Target, a polymerase nucleotidyl transferase domain-containing protein from Alphaproteobacteria: MAETATSDLLEKVLDTLRRSQSDLRREGIVHAAVFGSVARRQERPDSDIDLLVDVDQQASTIDLLDIIRLERLLSRELGRPVELTVRDRLKPAFRAGVEREAVRAY

Starting binder, an antibody Fv: VH: QVQLVQSGAEVKKPGASVKVSCKASGYTFTSSRIHWVRQAPGQGLEWMGTINPYLDIINYAQKFQGRVSMTRDTSTSTVYMELSSLRYEDTAVYYCARSSLFYDYRTRRYLMIDMDYWGQGTLVTVSS VL: QSVLTQPASVSGSPGQSITISCTGTSSDVGISRFVSWYQQHPGKAPKLMIYEDSNRPSGVSSRFSGSKSGNTASLTISGLQAEDEADYYCFSWGLNGRNVFGGGTKLTVL

Predicted complex (target, then binder):
């Protein structure tokens, strides 16, 4: 009953990312997608939001501290903990599965 | 105790360069960023750039691109800011400041605190 | 050059509350950026008063509070005291090194 019920969290996340696209791209986040339980519409009320992102190649100026800060900003905006995964840092064994289920915001 | 100790005051002529040091102690030097911020007499604060001394990743404010160079020496826990082609308007107090990373065990999340510790400032005077 | 606009000065009497504004664009103040606030007394280095829009570091009086709504961040000082007389700066920090201070606000306690 509840698993597909009223939250439509995926659409809220996609909408937020799309509305923020120009600002996020200026920060070096050139593509963003949702994966994991939210992308499968199987999230529990306490599930984190998993985001798959591509970072600008010139983002040699972007480090782990920047990613943590963006996680905190998005968590505040979305009202739930956000975990960012940078596509290029995924282990190859898991990348194809994540990419297959990912739902692009932009 | 966290300390940022800067090199002493400098007097330079127009066209010269100045290199200011900032020695960090009391924390893990490579787990934080160091910012450089300047303040001309009677004026506001102006951000110049930041360095992540672990990864040697540097961001310069656009205004200073081409004139500023930030480096570090991890063996002495020191960062340097060098400003070249000095002009009279570069007369200012130059500060280094730390942004620090903390792990909050309750939430199991990292948080970043902006420029929580500052050096004492280094006066650079550009005069002929 | 500052892209964050603060009033040049504000004043208040002891015991009153005052608010200092910091306004920019969505790319400077909006959801992609955190704002912090610094207090500076004459001849001294700045002191961090508020980080991540609204959080106080340890040792900062609860009389200081921060908020952000739309493209405006605000620092509120309640129960104004003489020692609060100082310059106050907002600072916007993001991922790509487009970090900027506001122009500063001189607070006078009358």
């Amino acid at each position: 009953m509840a698993e597909t019920a009223t939250s439509d969290l995926l659409e809220k996340v996609l909408d937020t990312l799309r509305r923020s696209q120009s600002d996020l791209r200026r920060e070096g986040i050139v593509h963003a997608a949702v994966f994991g339980s939210v992308a499968r519409r199987q999230e529990r009320p306490d599930s984190d939001i998993d985001l798959l992102v591509d970072v600008d190649q010139q983002a040699s100026t972007i480090d782990l501290l920047d990613i943590i800060r963006l996680e905190r900003l998005l968590s505040r905006e979305l009202g739930r903990p956000v975990e960012l995964t940078v596509r290029d840092r995924l282990k190859p064994a898991f990348r194809a599965g994540v990419e297959r289920e990912a739902v692009r915001a932009y | 105790q966290v300390q940022l100790v800067q090199s002493g005051a400098e007097v330079k002529k127009p066209g010269a360069s100045v290199k200011v040091s900032c020695k960090a102690s009391g924390y893990t030097f490579t787990s934080s960023r160091i910012h450089w911020v300047r303040q001309a007499p009677g004026q506001g604060l102006e951000w110049m750039g930041t360095i992540n001394p672990y990864l040697d990743i540097i961001n310069y404010a656009q205004k200073f691109q081409g004139r500023v160079s930030m480096t570090r020496d991890t063996s002495t826990s020191t960062v340097y800011m060098e400003l070249s082609s000095l002009r009279y308007e570069d007369t200012a107090v130059y500060y280094c400041a730390r942004s620090s990373l903390f792990y909050d065990y309750r939430t199991r999340r990292y948080l970043m605190i902006d420029m929580d510790y500052w050096g004492q400032g280094t006066l650079v005077t550009v005069s002929s | 050059q500052s892209v964050l606009t603060q009033p040049a000065s504000v004043s208040g009497s002891p015991g009153q509350s005052i608010t200092i504004s910091c306004t920019g664009t969505s790319s400077d103040v909006g959801i992609s950026r955190f704002v912090s606030w610094y207090q500076q007394h004459p001849g001294k280095a700045p002191k961090l008063m508020i980080y991540e829009d609204s959080n106080r570091p340890s040792g900062v009086s609860s009389r200081f509070s921060g908020s952000k709504s739309g493209n405006t961040a605000s620092l509120t000082i309640s129960g104004l005291q003489a020692e609060d007389e100082a310059d106050y700066y907002c600072f916007s920090w993001g991922l790509n090194g487009r970090n900027v201070f506001g122009g500063g606000t001189k607070l006078t306690v009358l």

The site is largely helical. One part runs from Ser20 to Glu27 and on to Ile29 in a loop. The other passes from a loop containing Thr61 and Asp63 into a helix, where hydrophobic Leu64, Leu65, Ile68 and Leu73 lie among charged Asp66, Arg69, Arg72, Arg76 and Glu77.

Binder residues carry H: for the heavy chain or L: for the light chain, and unprefixed residues belong to the target. Numbering is sequential along each chain, not by an antibody convention. All structures and binding changes here are computed predictions, not measurements. Each candidate is made from, and compared with, the baseline, meaning the best design so far.

Q: What does H:D114Q, in CDR-H3, do to the starting design?

A: It is expected to hurt. H:Asp114 forms a salt bridge with Arg69, whereas the glutamine candidate cannot be placed reliably on the target. Glutamine can hydrogen-bond but has no negative charge, so losing the charge pair is a plausible cause. The starting design remains the baseline.

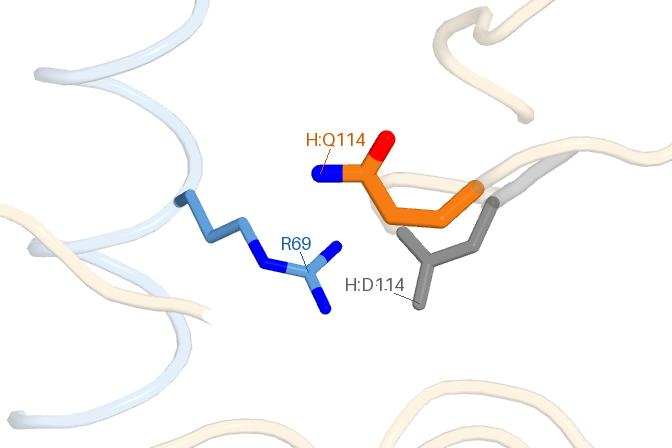
H:D114Q near Arg69, with the candidate laid onto the earlier pose, the old side chain gray, the new one orange and target residues blue. These views use one predicted model apiece and draw its polar contacts as dashes; the text goes by what most predictions agree on, which may be fewer bonds.

Q: How do H:R33N in CDR-H1 and L:F34Y in CDR-L1 fare together?

A: The pair underperforms in silico and is dropped. H:Arg33 makes salt bridges with Asp63 and Asp66 and touches Leu65, while L:Phe34 rests against Arg69, Arg72 and Leu73. Asparagine gives up charge and reach, and tyrosine adds a hydroxyl that needs room and a partner. Either could be costly, but the candidate has no dependable pose and the effects cannot be separated.

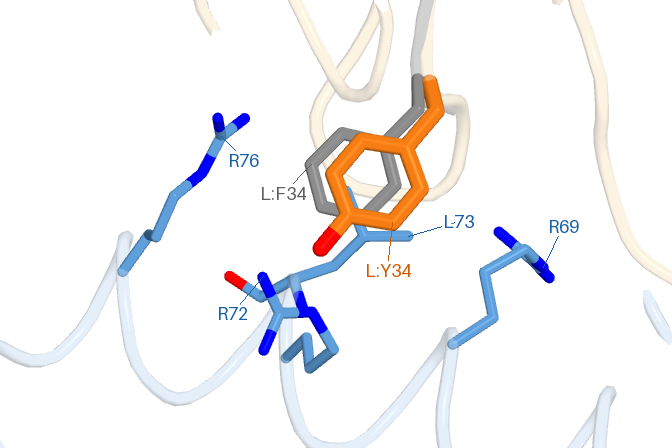
L:F34Y with target residues Arg69, Arg72, Leu73 and Arg76.

Q: What about L:S26T with L:F34L, both in CDR-L1?

A: The calculation disfavors this candidate, so the baseline stands. L:Ser26 hydrogen-bonds to Asp23, and threonine keeps the hydroxyl while adding a branch. Leucine keeps L:34 hydrophobic but lacks the flat ring that can lie along arginine side chains. Again the binding pose is uncertain. Both replacements of L:Phe34 hint that phenylalanine suits this spot, though each comes with another substitution.

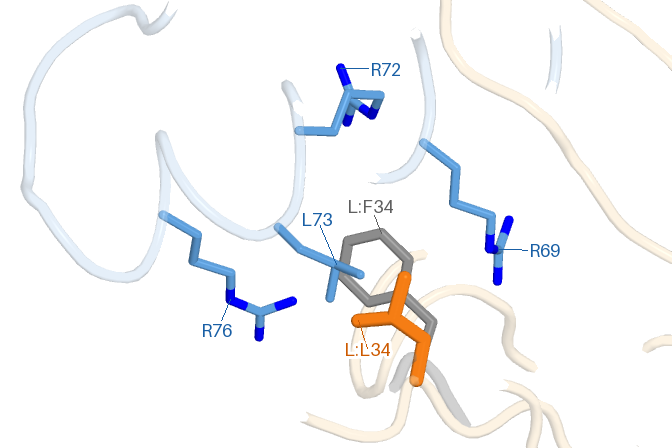
L:F34L near Arg69, Arg72, Leu73 and Arg76, with the candidate laid onto the earlier pose.

Q: How does L:W93F, in CDR-L3, compare?

A: It outperforms the baseline in silico and replaces it. Both aromatic side chains lie against Arg69, so the differences appear around them. The backbone of L:Gly94 gains a hydrogen bond to Arg69, and L:Arg98 comes into contact with Arg26. The smaller ring may let the loop settle more closely, apparently outweighing a new like-charge approach between H:Arg33 and Arg69.

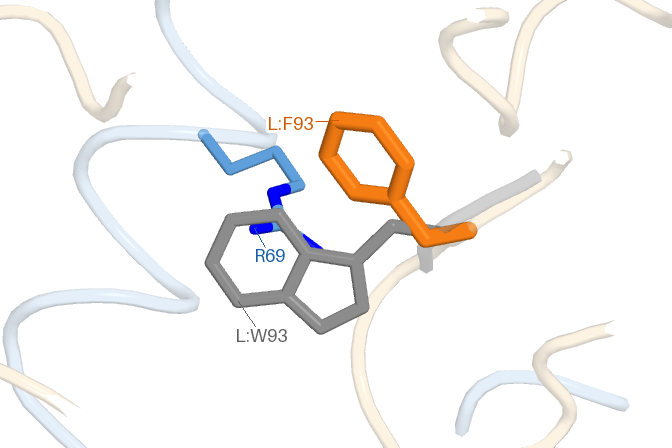
L:W93F beside target Arg69.

Q: What follows from H:R109Q plus H:L111F, both in CDR-H3?

A: Together they are predicted to be helpful, and both are carried forward. In the current baseline, H:Arg109 only grazes Pro81. Glutamine sits against Pro81 and hydrogen-bonds to Ser75 and the backbone of Val82. H:Phe111 contacts Arg72 as the leucine does, but offers an aromatic face suited to arginine. H:Asp104 also gains a salt bridge with Arg72. Removing a positive charge near this arginine-rich helix might contribute, but neither substitution can be credited alone.

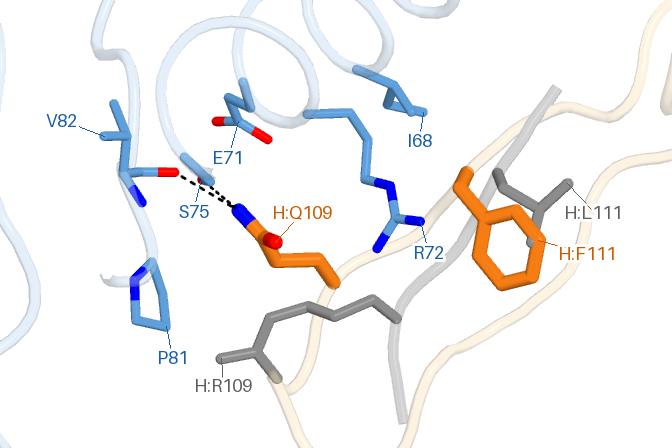
H:R109Q and H:L111F with Ile68, Glu71, Arg72, Ser75, Pro81 and Val82.

Q: What is the effect of H:S99Q, at the base of CDR-H3?

A: It is predicted to be harmful and is not kept. H:Ser99 has no consistent target contact, and the longer glutamine merely brushes Leu65 and Arg69. Although H:Met112 gains contact with Ile68, the salt bridge from H:Asp104 to Arg72 disappears, as does the packing of L:Leu95 on Ile29. Extra bulk here may disturb neighboring loops while offering little itself.

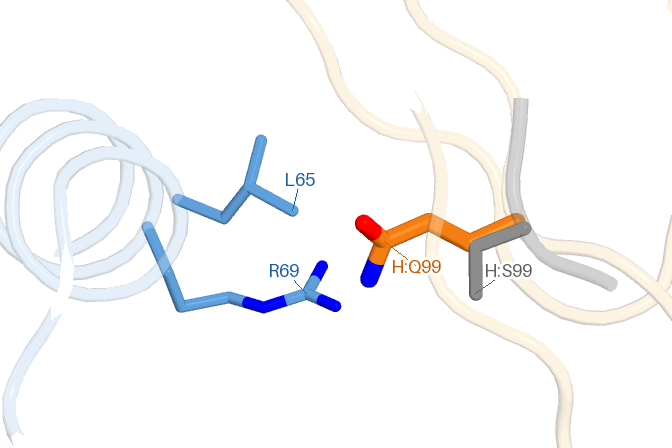
H:S99Q near target Leu65 and Arg69.

Q: How does H:M112V, also in CDR-H3, fare?

A: The calculation favors it, making it the new baseline. Methionine contacts Leu65, while the shorter valine nestles against Leu65, Ile68 and Arg69. H:Leu101 also gains packing on Leu64 and Ile68, and L:Arg33 on Glu27. A compact, branched side chain probably lets the hydrophobic surfaces fit together better. The predicted gain comes despite losing the H:Asp104 salt bridge and the H:Gln109 hydrogen bonds, which suggests those contacts are dispensable.

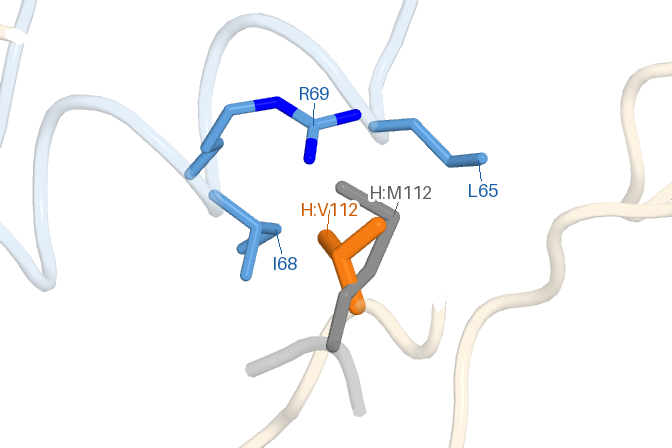
H:M112V with target Leu65, Ile68 and Arg69.

Q: What happens with L:L95G, in CDR-L3?

A: This substitution is expected to hurt, and leucine stays. L:Leu95 packs against Glu27, Ile29 and Asp66, and its backbone hydrogen-bonds to Glu27. Glycine makes only glancing contact with Glu27, Asp66 and Arg69. The heavy chain suffers too: H:Asp114 and H:Val112 lose Arg69, and H:Leu101 loses Leu64. Leucine seems to anchor the binder by filling space between the two parts of the site.

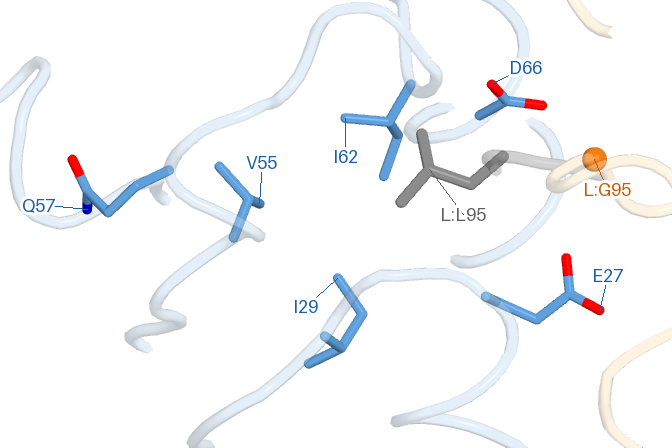
L:L95G with Glu27, Ile29, Val55, Gln57, Ile62 and Asp66.

Q: And H:Y110G, in CDR-H3?

A: It is predicted to be harmless but brings no gain, so the baseline is unchanged. H:Tyr110 lies on Ile68, whereas glycine scarcely reaches Ile68 or Arg72. Packing of H:Val112 on Arg69 and of L:Glu52 on Arg72 is also lost. The contacts do not explain why this costs so little, though H:Leu101 and H:Val112 may cover Ile68 well enough.

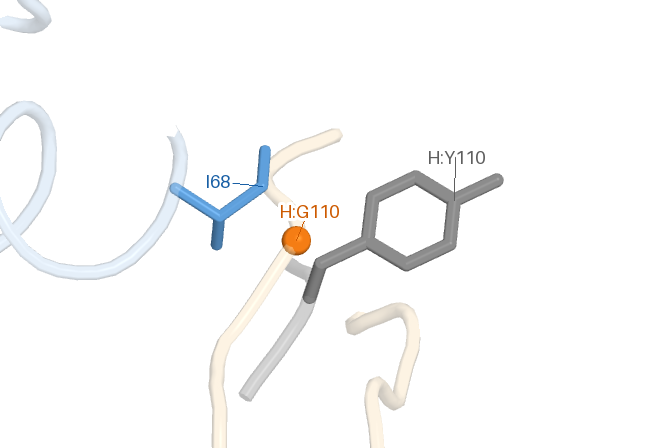
H:Y110G beside target Ile68.

Q: How do L:R33N in CDR-L1 and L:N96R in CDR-L3 perform together?

A: They underperform in silico, and neither is kept. L:Arg33 packs on Glu27 and forms a salt bridge with it, while asparagine only skims Glu27 and Leu73. At L:96, arginine still touches Glu27, trades a hydrogen bond to the Arg26 backbone for one to the Glu27 backbone, and adds a salt bridge with Asp56. L:Glu52 loses its packing on Arg72. The new charge pair may not make up for the old one, although the blame cannot be assigned to either substitution.

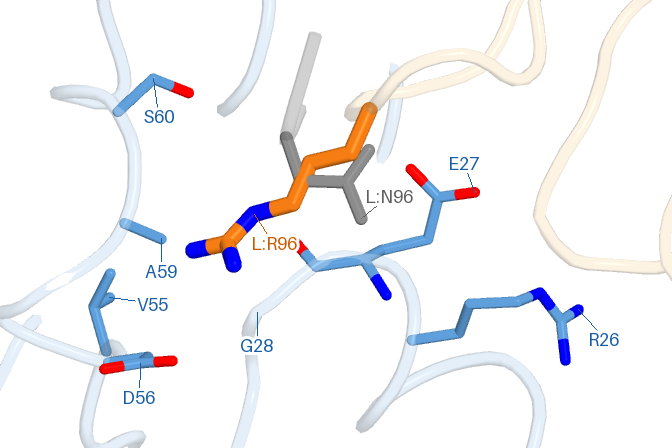
L:N96R with Arg26, Glu27, Gly28, Val55, Asp56, Ala59 and Ser60.

Q: What results from L:S32G in CDR-L1 combined with L:L95G?

A: The pair is strongly disfavored by the calculation and is discarded. L:Ser32 and L:Leu95 both pack on Glu27, and the glycines offer only backbone hydrogen bonds, from L:32 to Arg69 and from L:95 to Glu27. Also gone are the H:Asp114 salt bridge, the L:Ser26 hydrogen bond to Asp23 and the packing of L:Arg33 on Glu27. The predicted penalty is larger than for L:L95G alone, perhaps because both supports around Glu27 vanish at once.

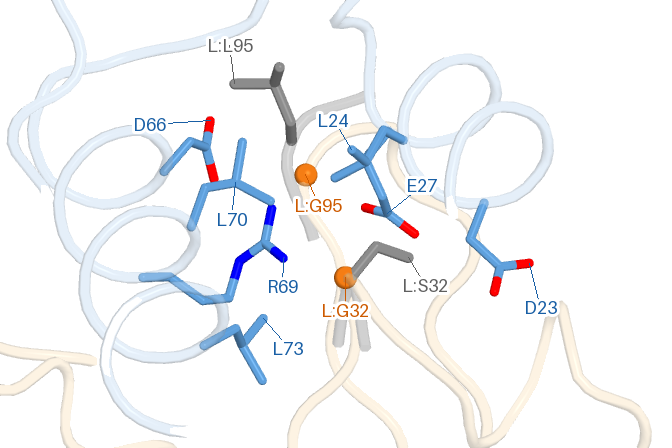
L:L95G and L:S32G with Asp23, Leu24, Glu27, Asp66, Arg69, Leu70 and Leu73.

Q: What does L:I31N, in CDR-L1, do?

A: It is expected to hurt badly, so the baseline holds. L:Ile31 packs against Ser20 and Glu77. With asparagine, this position instead makes a backbone hydrogen bond to Arg76, and the binder shifts on the target. L:Ser26 loses its bond to Asp23, and L:Ser32 and L:Arg33 no longer pack on Glu27. Although its partners are polar, isoleucine probably fits against their carbon portions and holds the loop in place, which a polar amide of similar size seems unable to do.

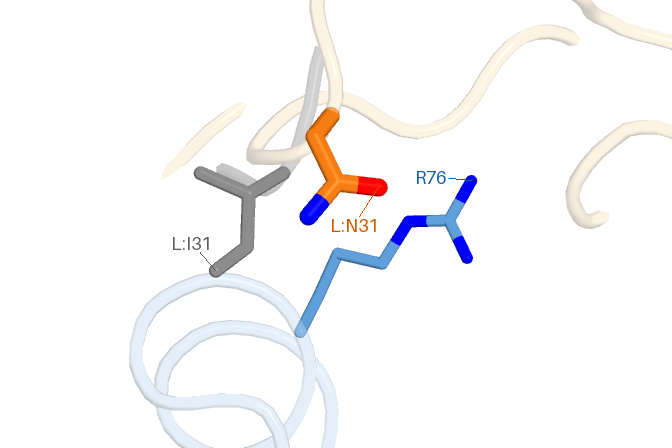
L:I31N near Arg76, with the old binder laid onto the new pose.

Q: How does L:G30R with L:S32G, both in CDR-L1, turn out?

A: The calculation sees little difference, and the pair is not adopted. L:Gly30 has no regular target contact, while arginine forms a salt bridge with Asp23. Glycine at L:32 gives up the packing on Glu27, just grazing it and Leu73. L:Ile31 gains Leu24, L:Leu95 exchanges packing on Glu27 for Leu70, and L:Asn96 leaves Arg26 and Glu27 to hydrogen-bond with Asp56. Gains and losses may cancel. L:S32G is thus tolerated here, with L:Arg30 and L:Leu95 present.

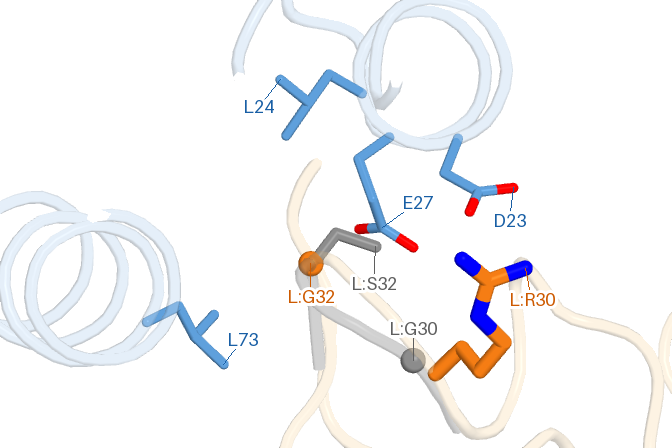
L:S32G and L:G30R with Asp23, Leu24, Glu27 and Leu73.

Q: What comes of H:L101V, in CDR-H3?

A: It is predicted to be neutral, and leucine is retained. H:Leu101 contacts Leu64, Leu65 and Ile68, while valine keeps Leu65 and Ile68. Packing of H:Val112 on Arg69 and of L:Ser32 on Glu27 also lapses. Covering Leu65 and Ile68 with a hydrophobic side chain appears to matter more than reaching Leu64.

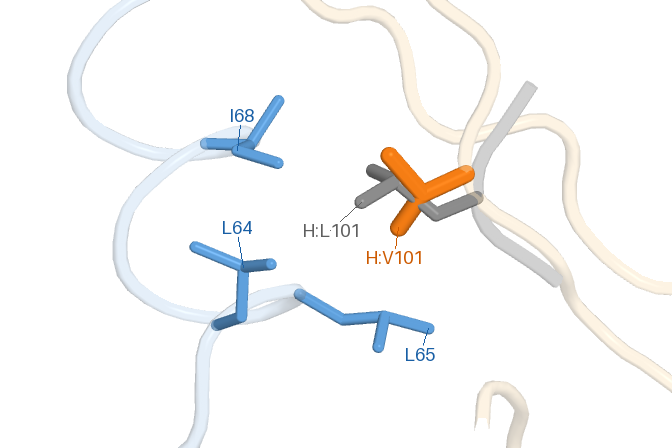
H:L101V with target Leu64, Leu65 and Ile68.

The best design overall carries L:W93F, H:R109Q, H:L111F and H:M112V. It far outperforms the start in silico, and its interface is predicted with moderate confidence.

Final sequence: VH: QVQLVQSGAEVKKPGASVKVSCKASGYTFTSSRIHWVRQAPGQGLEWMGTINPYLDIINYAQKFQGRVSMTRDTSTSTVYMELSSLRYEDTAVYYCARSSLFYDYRTRQYFVIDMDYWGQGTLVTVSS VL: QSVLTQPASVSGSPGQSITISCTGTSSDVGISRFVSWYQQHPGKAPKLMIYEDSNRPSGVSSRFSGSKSGNTASLTISGLQAEDEADYYCFSFGLNGRNVFGGGTKLTVL

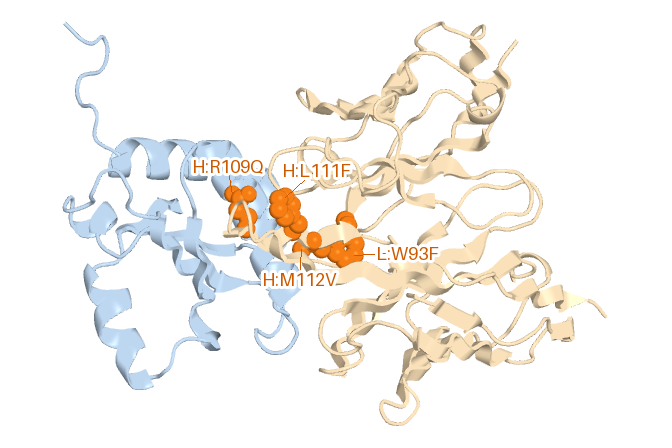
The whole final complex, with the target pale blue, the binder pale orange and side chains that differ from the start as orange spheres.

For this target, the predictions favor well-fitted hydrophobic side chains surrounded by complementary charges. The clearest anchors are L:Ile31 against Ser20 and Glu77, L:Leu95 against Glu27, Ile29 and Asp66, and the negative charge of H:Asp114 at Arg69. The Leu65 and Ile68 patch suits valine at H:112 and either leucine or valine at H:101, while H:Tyr110 appears optional. Beside Arg69, phenylalanine is preferred to tryptophan at L:93.

H:Gln109 and H:Phe111 are supported only as a pair. The case for L:Phe34 along the arginine-rich helix, H:Arg33 at Asp63 and Asp66, and L:Arg33 at Glu27 likewise rests on combined substitutions. L:Glu52 and L:Asp53 pair with Arg72 and Arg76 but are untested. The predictions argue against neutralizing H:Asp114, making L:Ile31 polar, enlarging H:Ser99 to glutamine, and cutting L:Leu95 back to glycine, especially together with L:Ser32.